User: Which surface of 4a-hydroxytetrahydrobiopterin dehydratase, from Verrucomicrobiota, does this 75-residue minibinder cover?

Target: MKEALEGLLRASLPLPGVAAWSARLTDRSLASYCYTDWFNSKQAESVLNRLALAAESLDQHHLRPERLAWTFEHARILLARRSDGACLAFFVENRPETPLAALESLLEKFLGLDAAAK

Starting binder: NFIKIENAGNYEELLNNPEGQEIYLIFYEYSKEIAEEFDPGSKPLSLEIFLPEAKIIFFFDEELAEKVRKLLEAQ

In silico complex, binder last:
């Protein structure tokens, strides 16, 4: 999974307004990359872990969403989570040129990645 | 706090009871913690939760919630 995910993201990123991405893989390992100085890979991984915990609380209420999107005053977080426990987050600035549709397409591709190809 | 449901299906009952308010408050607290690390000095505005047949939107910001509420009432 790690090579497939990094290959997918390397082919498509950077994109305008994307500060970072981070992922937790099916083996619980973390991957990340940053494109800015103000938000680094360790922060992206730390926030991802908090997002995963928040999303797990919805599983306890039998909601089990594959997608969540947070909006803050200056930025957004787009999260996709798979039923096998893997998740991917994009950390983006609130800029009009940020191609949200392209990021959503990458999240859909992530949801469709073959877990057996790890 | 304001919760909007698009294509509610069976989720409206969940969100109109105390369990739904608990979920809202848990996510508000998570969102504040996340904001401190990701977008310092800002507040969380909203969270969208995408479900197979519905979308739940939590509005954490009171001004945003009031604007959305007024827009919905005008329709």
């Amino acid at each position: 999974m790690k090579e497939a995910l990094e290959g997918l993201l390397r082919a498509s990123l950077p994109l305008p307004g994307v500060a970072a991405w981070s992922a937790r893989l099916t083996d619980r390992s973390l991957a990340s990359y940053c494109y800015t100085d103000w938000f680094n890979s360790k922060q992206a991984e730390s926030v991802l872990n908090r997002l995963a915990l928040a999303a797990e609380s919805l599983d306890q209420h039998h909601l089990r969403p594959e997608r969540l999107a947070w909006t803050f005053e200056h930025a957004r977080i787009l999260l996709a989570r798979r039923s096998d426990g893997a998740c991917l987050a994009f950390f983006v600035e609130n800029r009009p040129e940020t191609p949200l549709a392209a990021l959503e397409s990458l999240l859909e591709k992530f949801l469709g990645l073959d877990a057996a190809a790890k | 706090n304001f919760i909007k449901i698009e294509n509610a299906g069976n989720y409206e009952e969940l969100l109109n009871n105390p369990e739904g308010q608990e979920i809202y408050l848990i996510f508000y607290e998570y969102s504040k913690e996340i904001a401190e690390e990701f977008d310092p000095g800002s507040k969380p505005l909203s969270l969208e939760i995408f479900l197979p047949e519905a979308k739940i939107i939590f509005f954490f910001d009171e001004e945003l919630a009031e604007k959305v509420r007024k827009l919905l009432e005008a329709q």

Advisor: It covers a target helix, from Q43 to H61, and the neighboring strand edge, from R67 to F72. The binder's second helix lies along that helix, and its first strand pairs with that edge. All structures and binding effects here come from computer models, with nothing measured.

User: The first round mutates the binder with S46A. What does that serine do?

Advisor: It sits in the first strand, hydrogen bonding backbone to backbone with target T71. Predicted affinity is essentially unchanged, so the parent sequence, the best so far, stays. Alanine keeps the bond, which needs no hydroxyl.

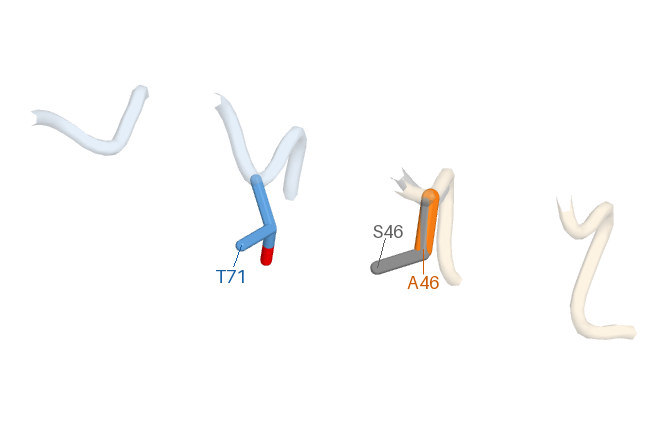
S46A beside target T71, with the old side chain gray, the new one orange and target residues blue. Only one of the repeated predictions is pictured each time, with dashes for its possible hydrogen bonds; the discussion ignores those that don't recur across predictions.

User: What about I26E, in the second helix?

Advisor: The isoleucine only grazes target S57. The mutant is predicted to bind more tightly and becomes the parent sequence. Glutamate lies near target S57 and H61, and binder I34 gains contact with target W70. A polar side chain may suit those polar neighbors, though such faint contacts don't establish the cause.

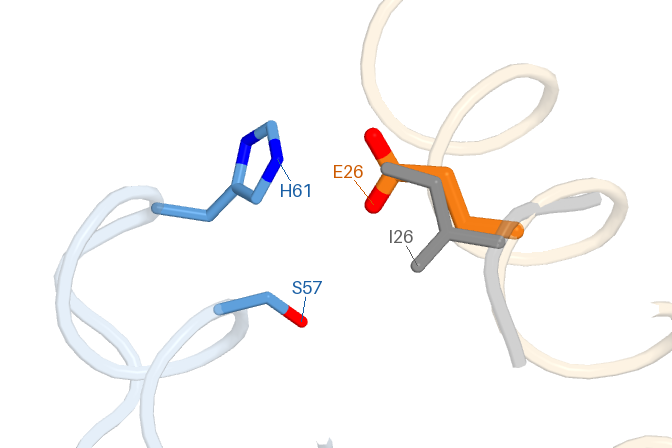
I26E with target S57 and H61.

User: And I23M/E37R/E48K?

Advisor: In the second helix, I23 rests against target H61, while E37 bonds to target S46, touches V47 and forms a salt bridge with R50. Strand residue E48 pairs with target A69's backbone and bridges to R76. Predicted affinity holds level, and the parent sequence stays. Both salt bridges go, and the new arginine faces a like charge. Methionine's added reach to target L63 may compensate, or the bridges may contribute little.

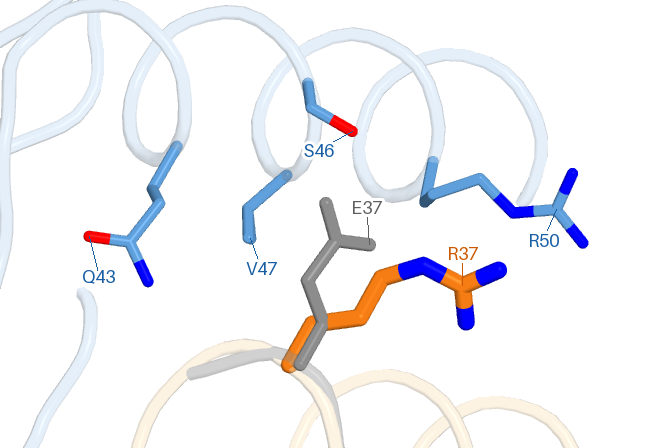
E37R with target S46, V47 and R50.

User: What happens with I23L/F38V/D39L?

Advisor: I23 touches target H61, and loop residue D39 bonds to target H74. F38, ending the second helix, nestles among target W38, F39, F72, A75, I77 and F91. The design is predicted to bind about as well and is not kept. Valine retreats to target Q43 and V47, but L39 meets target W38, F72 and A75, and L23 adds target L58. The leucines may replace some lost hydrophobic contact.

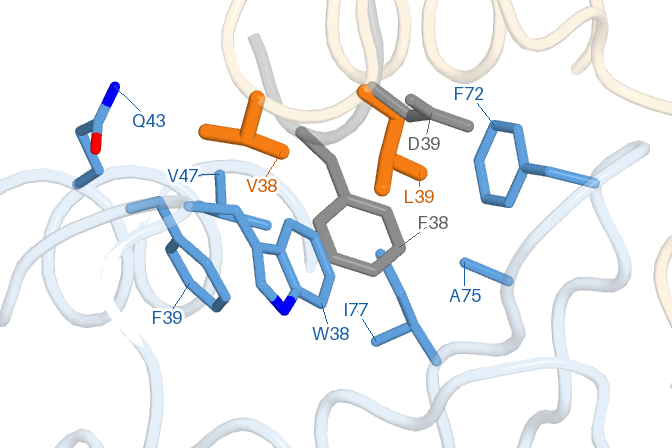
F38V/D39L with target W38, F39, Q43, V47, F72, A75 and I77.

User: How does S46A fare with E26 present?

Advisor: The serine still pairs with target T71 through its backbone. Again predicted affinity barely moves, and the parent sequence stands. Alanine preserves the pairing.

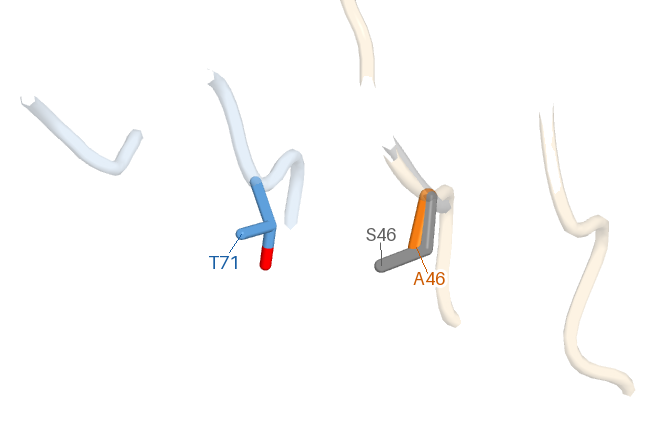
S46A with target T71.

User: What does P44I/L45R/I49Q do?

Advisor: Loop residue P44 touches target F72. In the strand, L45 pairs with target T71 and lies against F72 and E73, while I49 contacts target L58, P65 and L68. This combination is predicted to bind more weakly and is dropped. I44 adds target W70 and R45 keeps leucine's partners, but Q49 retains only L58. A polar amide in that hydrophobic patch is a plausible cause, although no mutation is isolated.

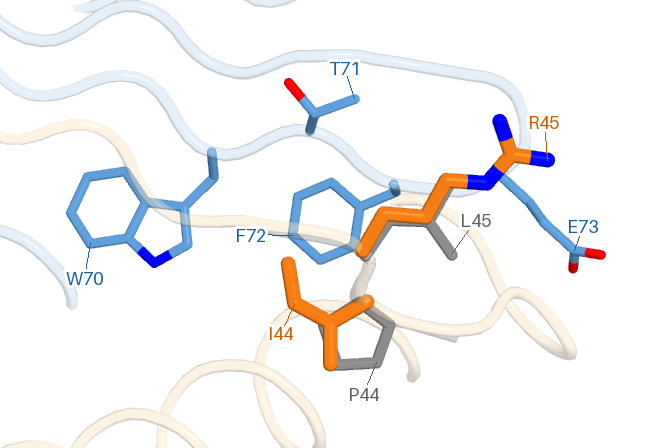
P44I/L45R with target W70, T71, F72 and E73.

User: Next is E19I/I23L/F50I.

Advisor: Helix residues E19 and I23 both touch target H61, E19 with a hydrogen bond. Strand residue F50 pairs with and leans on target R67. There is no clear shift in predicted affinity, so the parent sequence remains. I19 keeps contact without the bond, L23 adds target L58, and I50 preserves the pairing, suggesting the ring is dispensable.

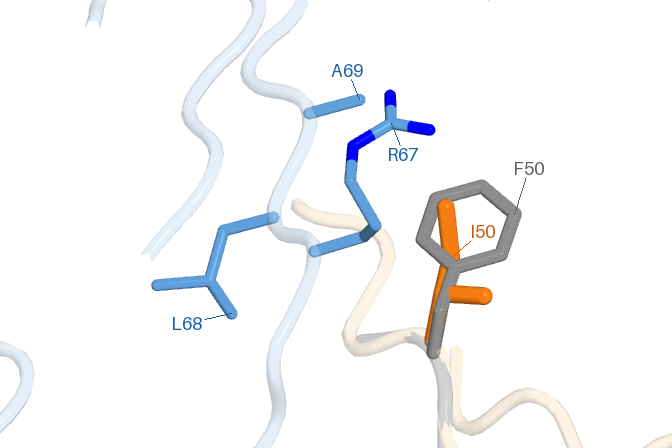
F50I with target R67, L68 and A69.

User: And E19I/I23M/L51T?

Advisor: E19 and I23 meet target H61 as before, and strand residue L51 covers target L63 and P65. Predicted binding is comparable, and nothing is carried forward. I19 hardly reaches H61, M23 stays against it, and T51 keeps only L63. This end of the interface seems to tolerate some lost contact.

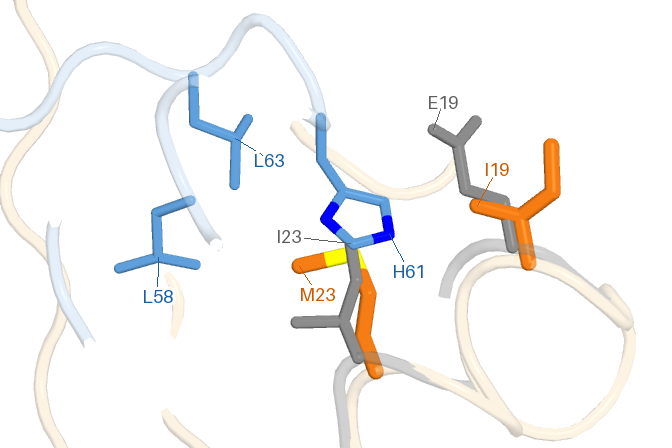
E19I/I23M with target L58, H61 and L63.

User: What about E48Q alone?

Advisor: E48 has its backbone pairing with target A69 and its salt bridge to target R76. Predicted affinity stays about the same, as does the parent sequence. Glutamine keeps the pairing and loses the bridge, so the charge probably matters little.

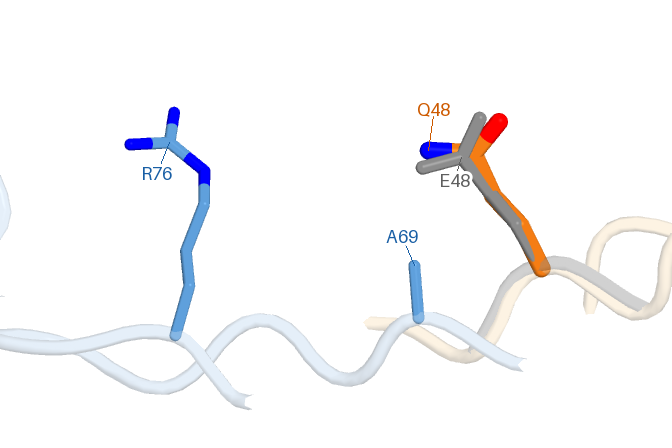
E48Q with target A69 and R76.

User: How does F27Q/S46A/F50D turn out?

Advisor: F27, in the second helix, presses against target A54, L58 and W70. S46 and F50 pair with target T71 and R67. Predicted affinity is higher, and this becomes the parent sequence. Q27 hydrogen bonds to target A54's backbone and still touches L58, while binder E26 now bonds to target S57 and H61. Both strand pairings survive, with aspartate beside the positive R67. Better polar complementarity may explain the gain. S46A alone is neutral, which points toward the other mutations without separating them.

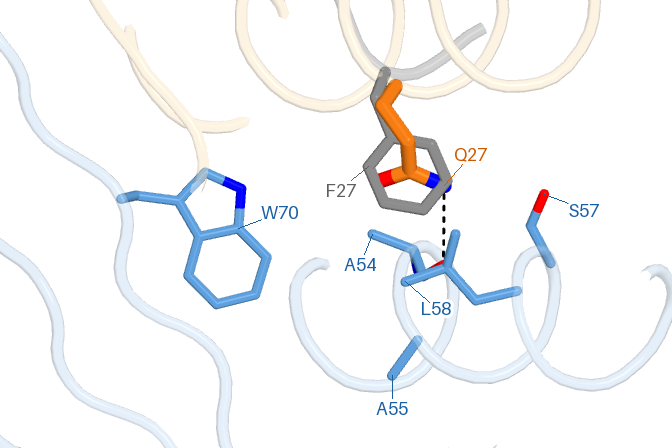
F27Q with target A54, S57, L58 and W70.

User: What comes of N16S/E37L/D39E?

Advisor: N16, in the first helix, has no lasting target contact. E37 engages target S46, V47 and R50, and D39 touches target H74. The mutant is predicted to bind much like the parent sequence, which stays. S16 remains uninvolved and E39 keeps H74. L37 lies against V47 and R50, with a backbone bond to target Q43, perhaps offsetting the lost salt bridge.

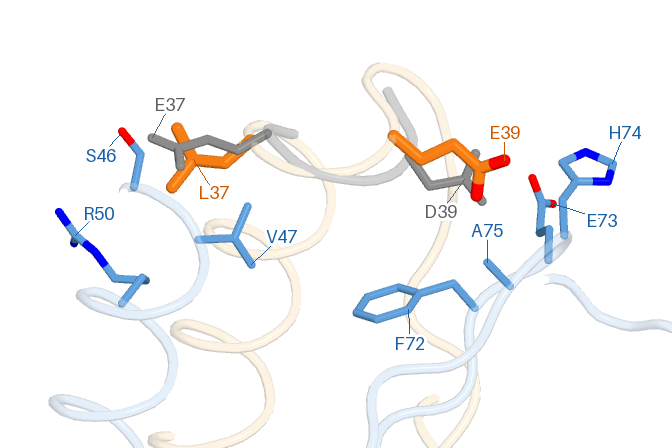
E37L/D39E with target S46, V47, R50 and H74.

User: And L71E, in the third helix?

Advisor: The leucine makes no consistent contact with the target. Predicted affinity is lower, so the mutation is discarded. Glutamate makes none either, though binder F38 loses target V47. An indirect effect on the binder's fold is possible, but the contacts don't explain the result.

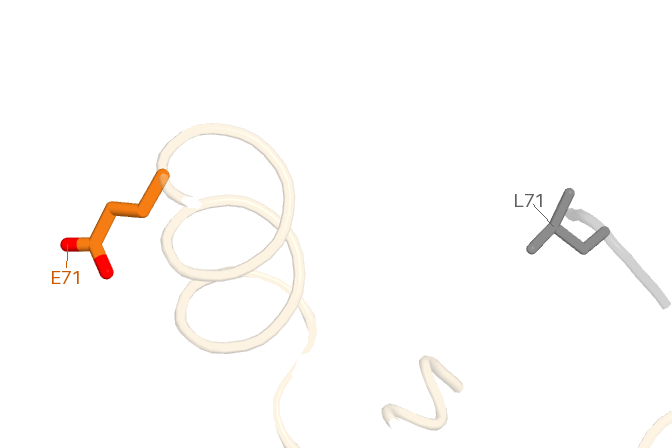
L71E, with the old binder overlaid on the new pose and no target residue close enough to draw.

User: What does D39E do by itself?

Advisor: D39 rests against target H74. The predicted change is negligible, leaving the parent sequence in place. Glutamate offers the same charge and touches the same histidine, so its extra length seems unimportant.

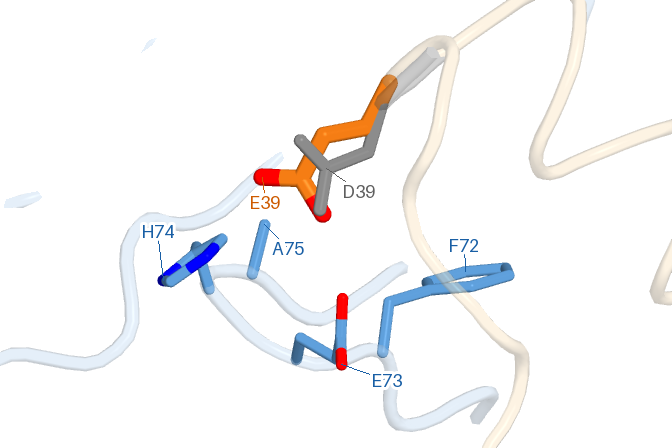
D39E with target F72, E73, H74 and A75.

User: How about E26F/Q27K/S42G?

Advisor: E26 bonds to target S57 and H61. Q27 bonds to target A54's backbone and touches L58, and loop residue S42 bonds to target E73's backbone. This design is predicted to bind far more weakly and is set aside. All those bonds vanish: F26 has no stable contact, and K27 and G42 only brush the target. Binder E19 and I23 also lose target H61, suggesting this stretch of helix sits less snugly, though the mutations' shares are unknown.

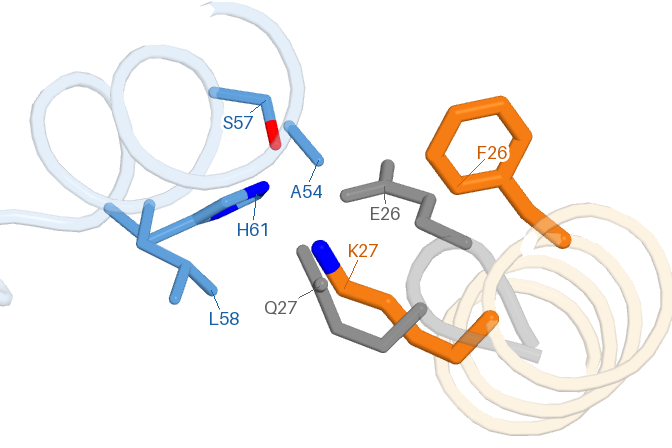
E26F/Q27K with target A54, S57, L58 and H61.

User: What about E37L alone?

Advisor: E37 bonds to target S46, touches V47 and bridges to R50. Predicted affinity is similar, and the parent sequence is retained. Leucine lies against V47 and R50, and binder Y30 and I34 also gain R50. Contact along the arginine's hydrocarbon stem may substitute for charge pairing.

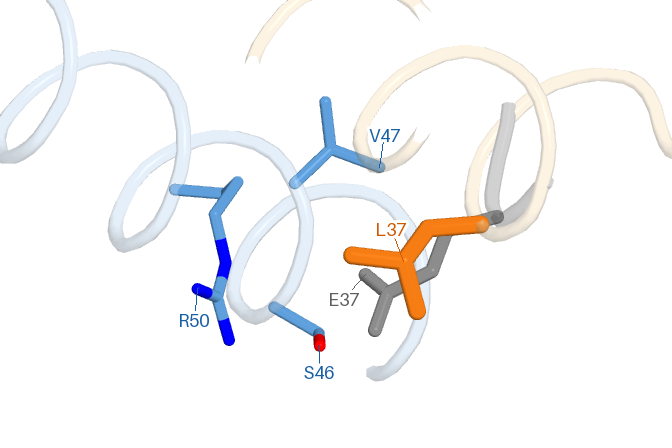
E37L with target S46, V47 and R50.

User: And E37L/F59Q/L71E?

Advisor: E37 has those same partners, while F59, in the second strand, and L71 have no regular ones. The combination is predicted to bind about equally and is not adopted. L37 touches target R50, and Q59 and E71 stay off the interface. The penalty of L71E alone does not appear, so it may depend on context; the contacts leave this unexplained.

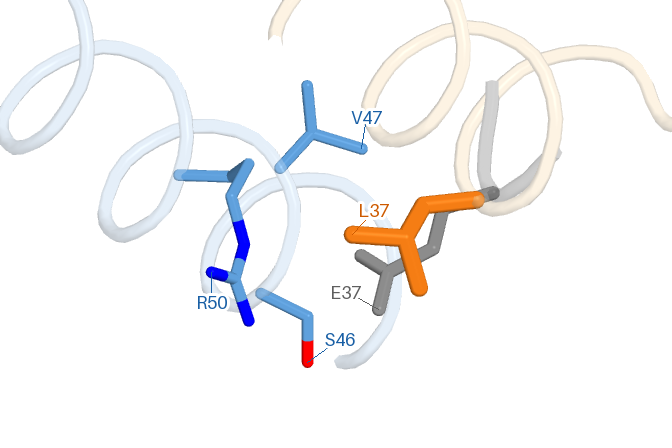
E37L near target S46, V47 and R50.

User: What happens with S31A?

Advisor: S31, in the second helix, hydrogen bonds to target W70. The mutant is predicted to bind more weakly, so serine stays. Alanine merely skims target W70 and F72, and binder F38 loses target V47. Removing the hydroxyl probably deprives the tryptophan's ring NH of a partner.

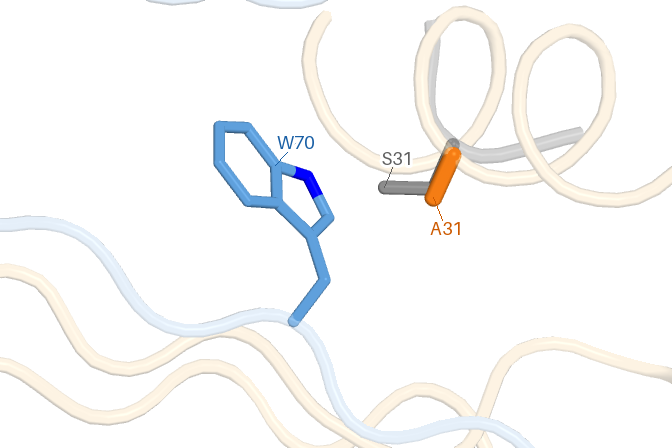
S31A with target W70.

User: And F2P/E37L/F59Q?

Advisor: F2, in the N-terminal loop, touches target L63. E37 meets target S46, V47 and R50, and F59 has no persistent contact. Predicted affinity hardly differs, and the parent sequence holds. Proline gives up L63, leucine covers V47 and R50, and Q59 stays uninvolved. The N-terminal contact appears expendable.

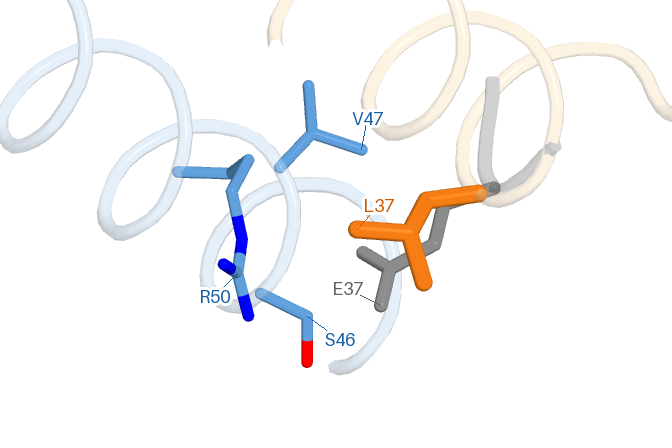
E37L beside target S46, V47 and R50.

User: What about E19Q/Q27M/D39N?

Advisor: E19 bonds to target H61, Q27 engages target A54 and L58, and D39 touches target H74. Predicted binding is roughly unchanged, so these are not kept. Q19 preserves its bond, N39 makes only glancing contacts, and M27 lies against A54 and L58 without a hydrogen bond. Glutamine's bond therefore seems replaceable by nonpolar contact.

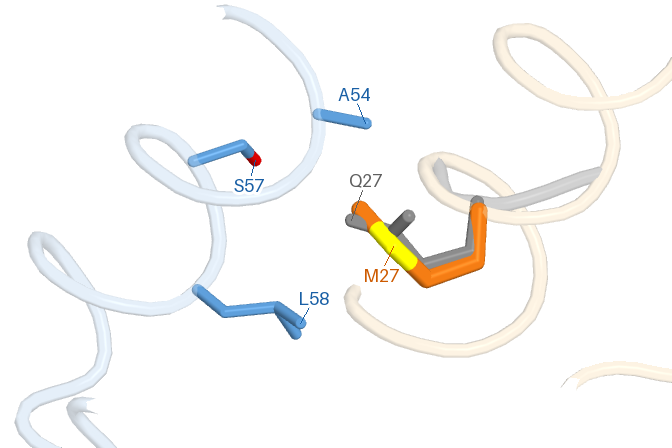
Q27M with target A54, S57 and L58.

User: Which design is best overall?

Advisor: The one carrying I26E/F27Q/S46A/F50D. Its modelled interface is confident, and it is predicted to bind far more tightly than the starting binder.

Best binder: NFIKIENAGNYEELLNNPEGQEIYLEQYEYSKEIAEEFDPGSKPLALEIDLPEAKIIFFFDEELAEKVRKLLEAQ

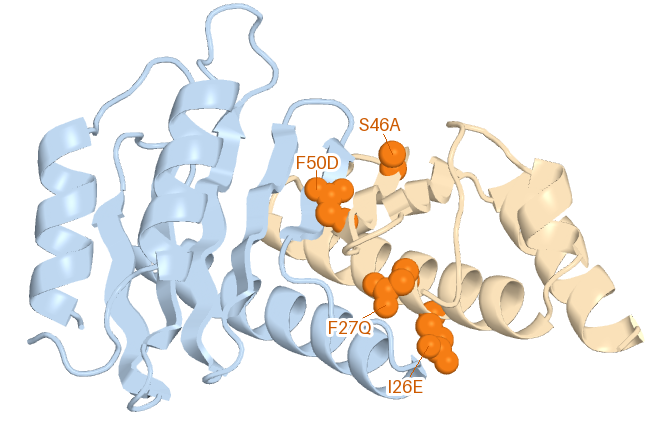
The whole final complex, with the target pale blue, the binder pale orange and side chains differing from the start as orange spheres.

User: So what does this target want from a binder?

Advisor: The predictions favor a helix along the target's helix and a strand, binder 45 to 50, paired with its edge from R67 to T71. On the binder helix, they favor glutamate at 26 facing target S57 and H61, serine at 31 for target W70, and glutamine or methionine at 27 against target A54 and L58. The strongest isolated evidence is for 26 and 31.

They also favor keeping hydrophobic side chains at binder 49, against target L58, P65 and L68, and at 38 or 39, near target W38 and F72. Binder I34 and L47 cover target W70 but are never varied. Aspartate at binder 50 belongs to the best design, though its own contribution is unknown, and positions 37, 46 and 48 tolerate change.

The predictions argue against S31A, the combinations E26F/Q27K/S42G and P44I/L45R/I49Q, and L71E on its own, even though that position lies off the interface.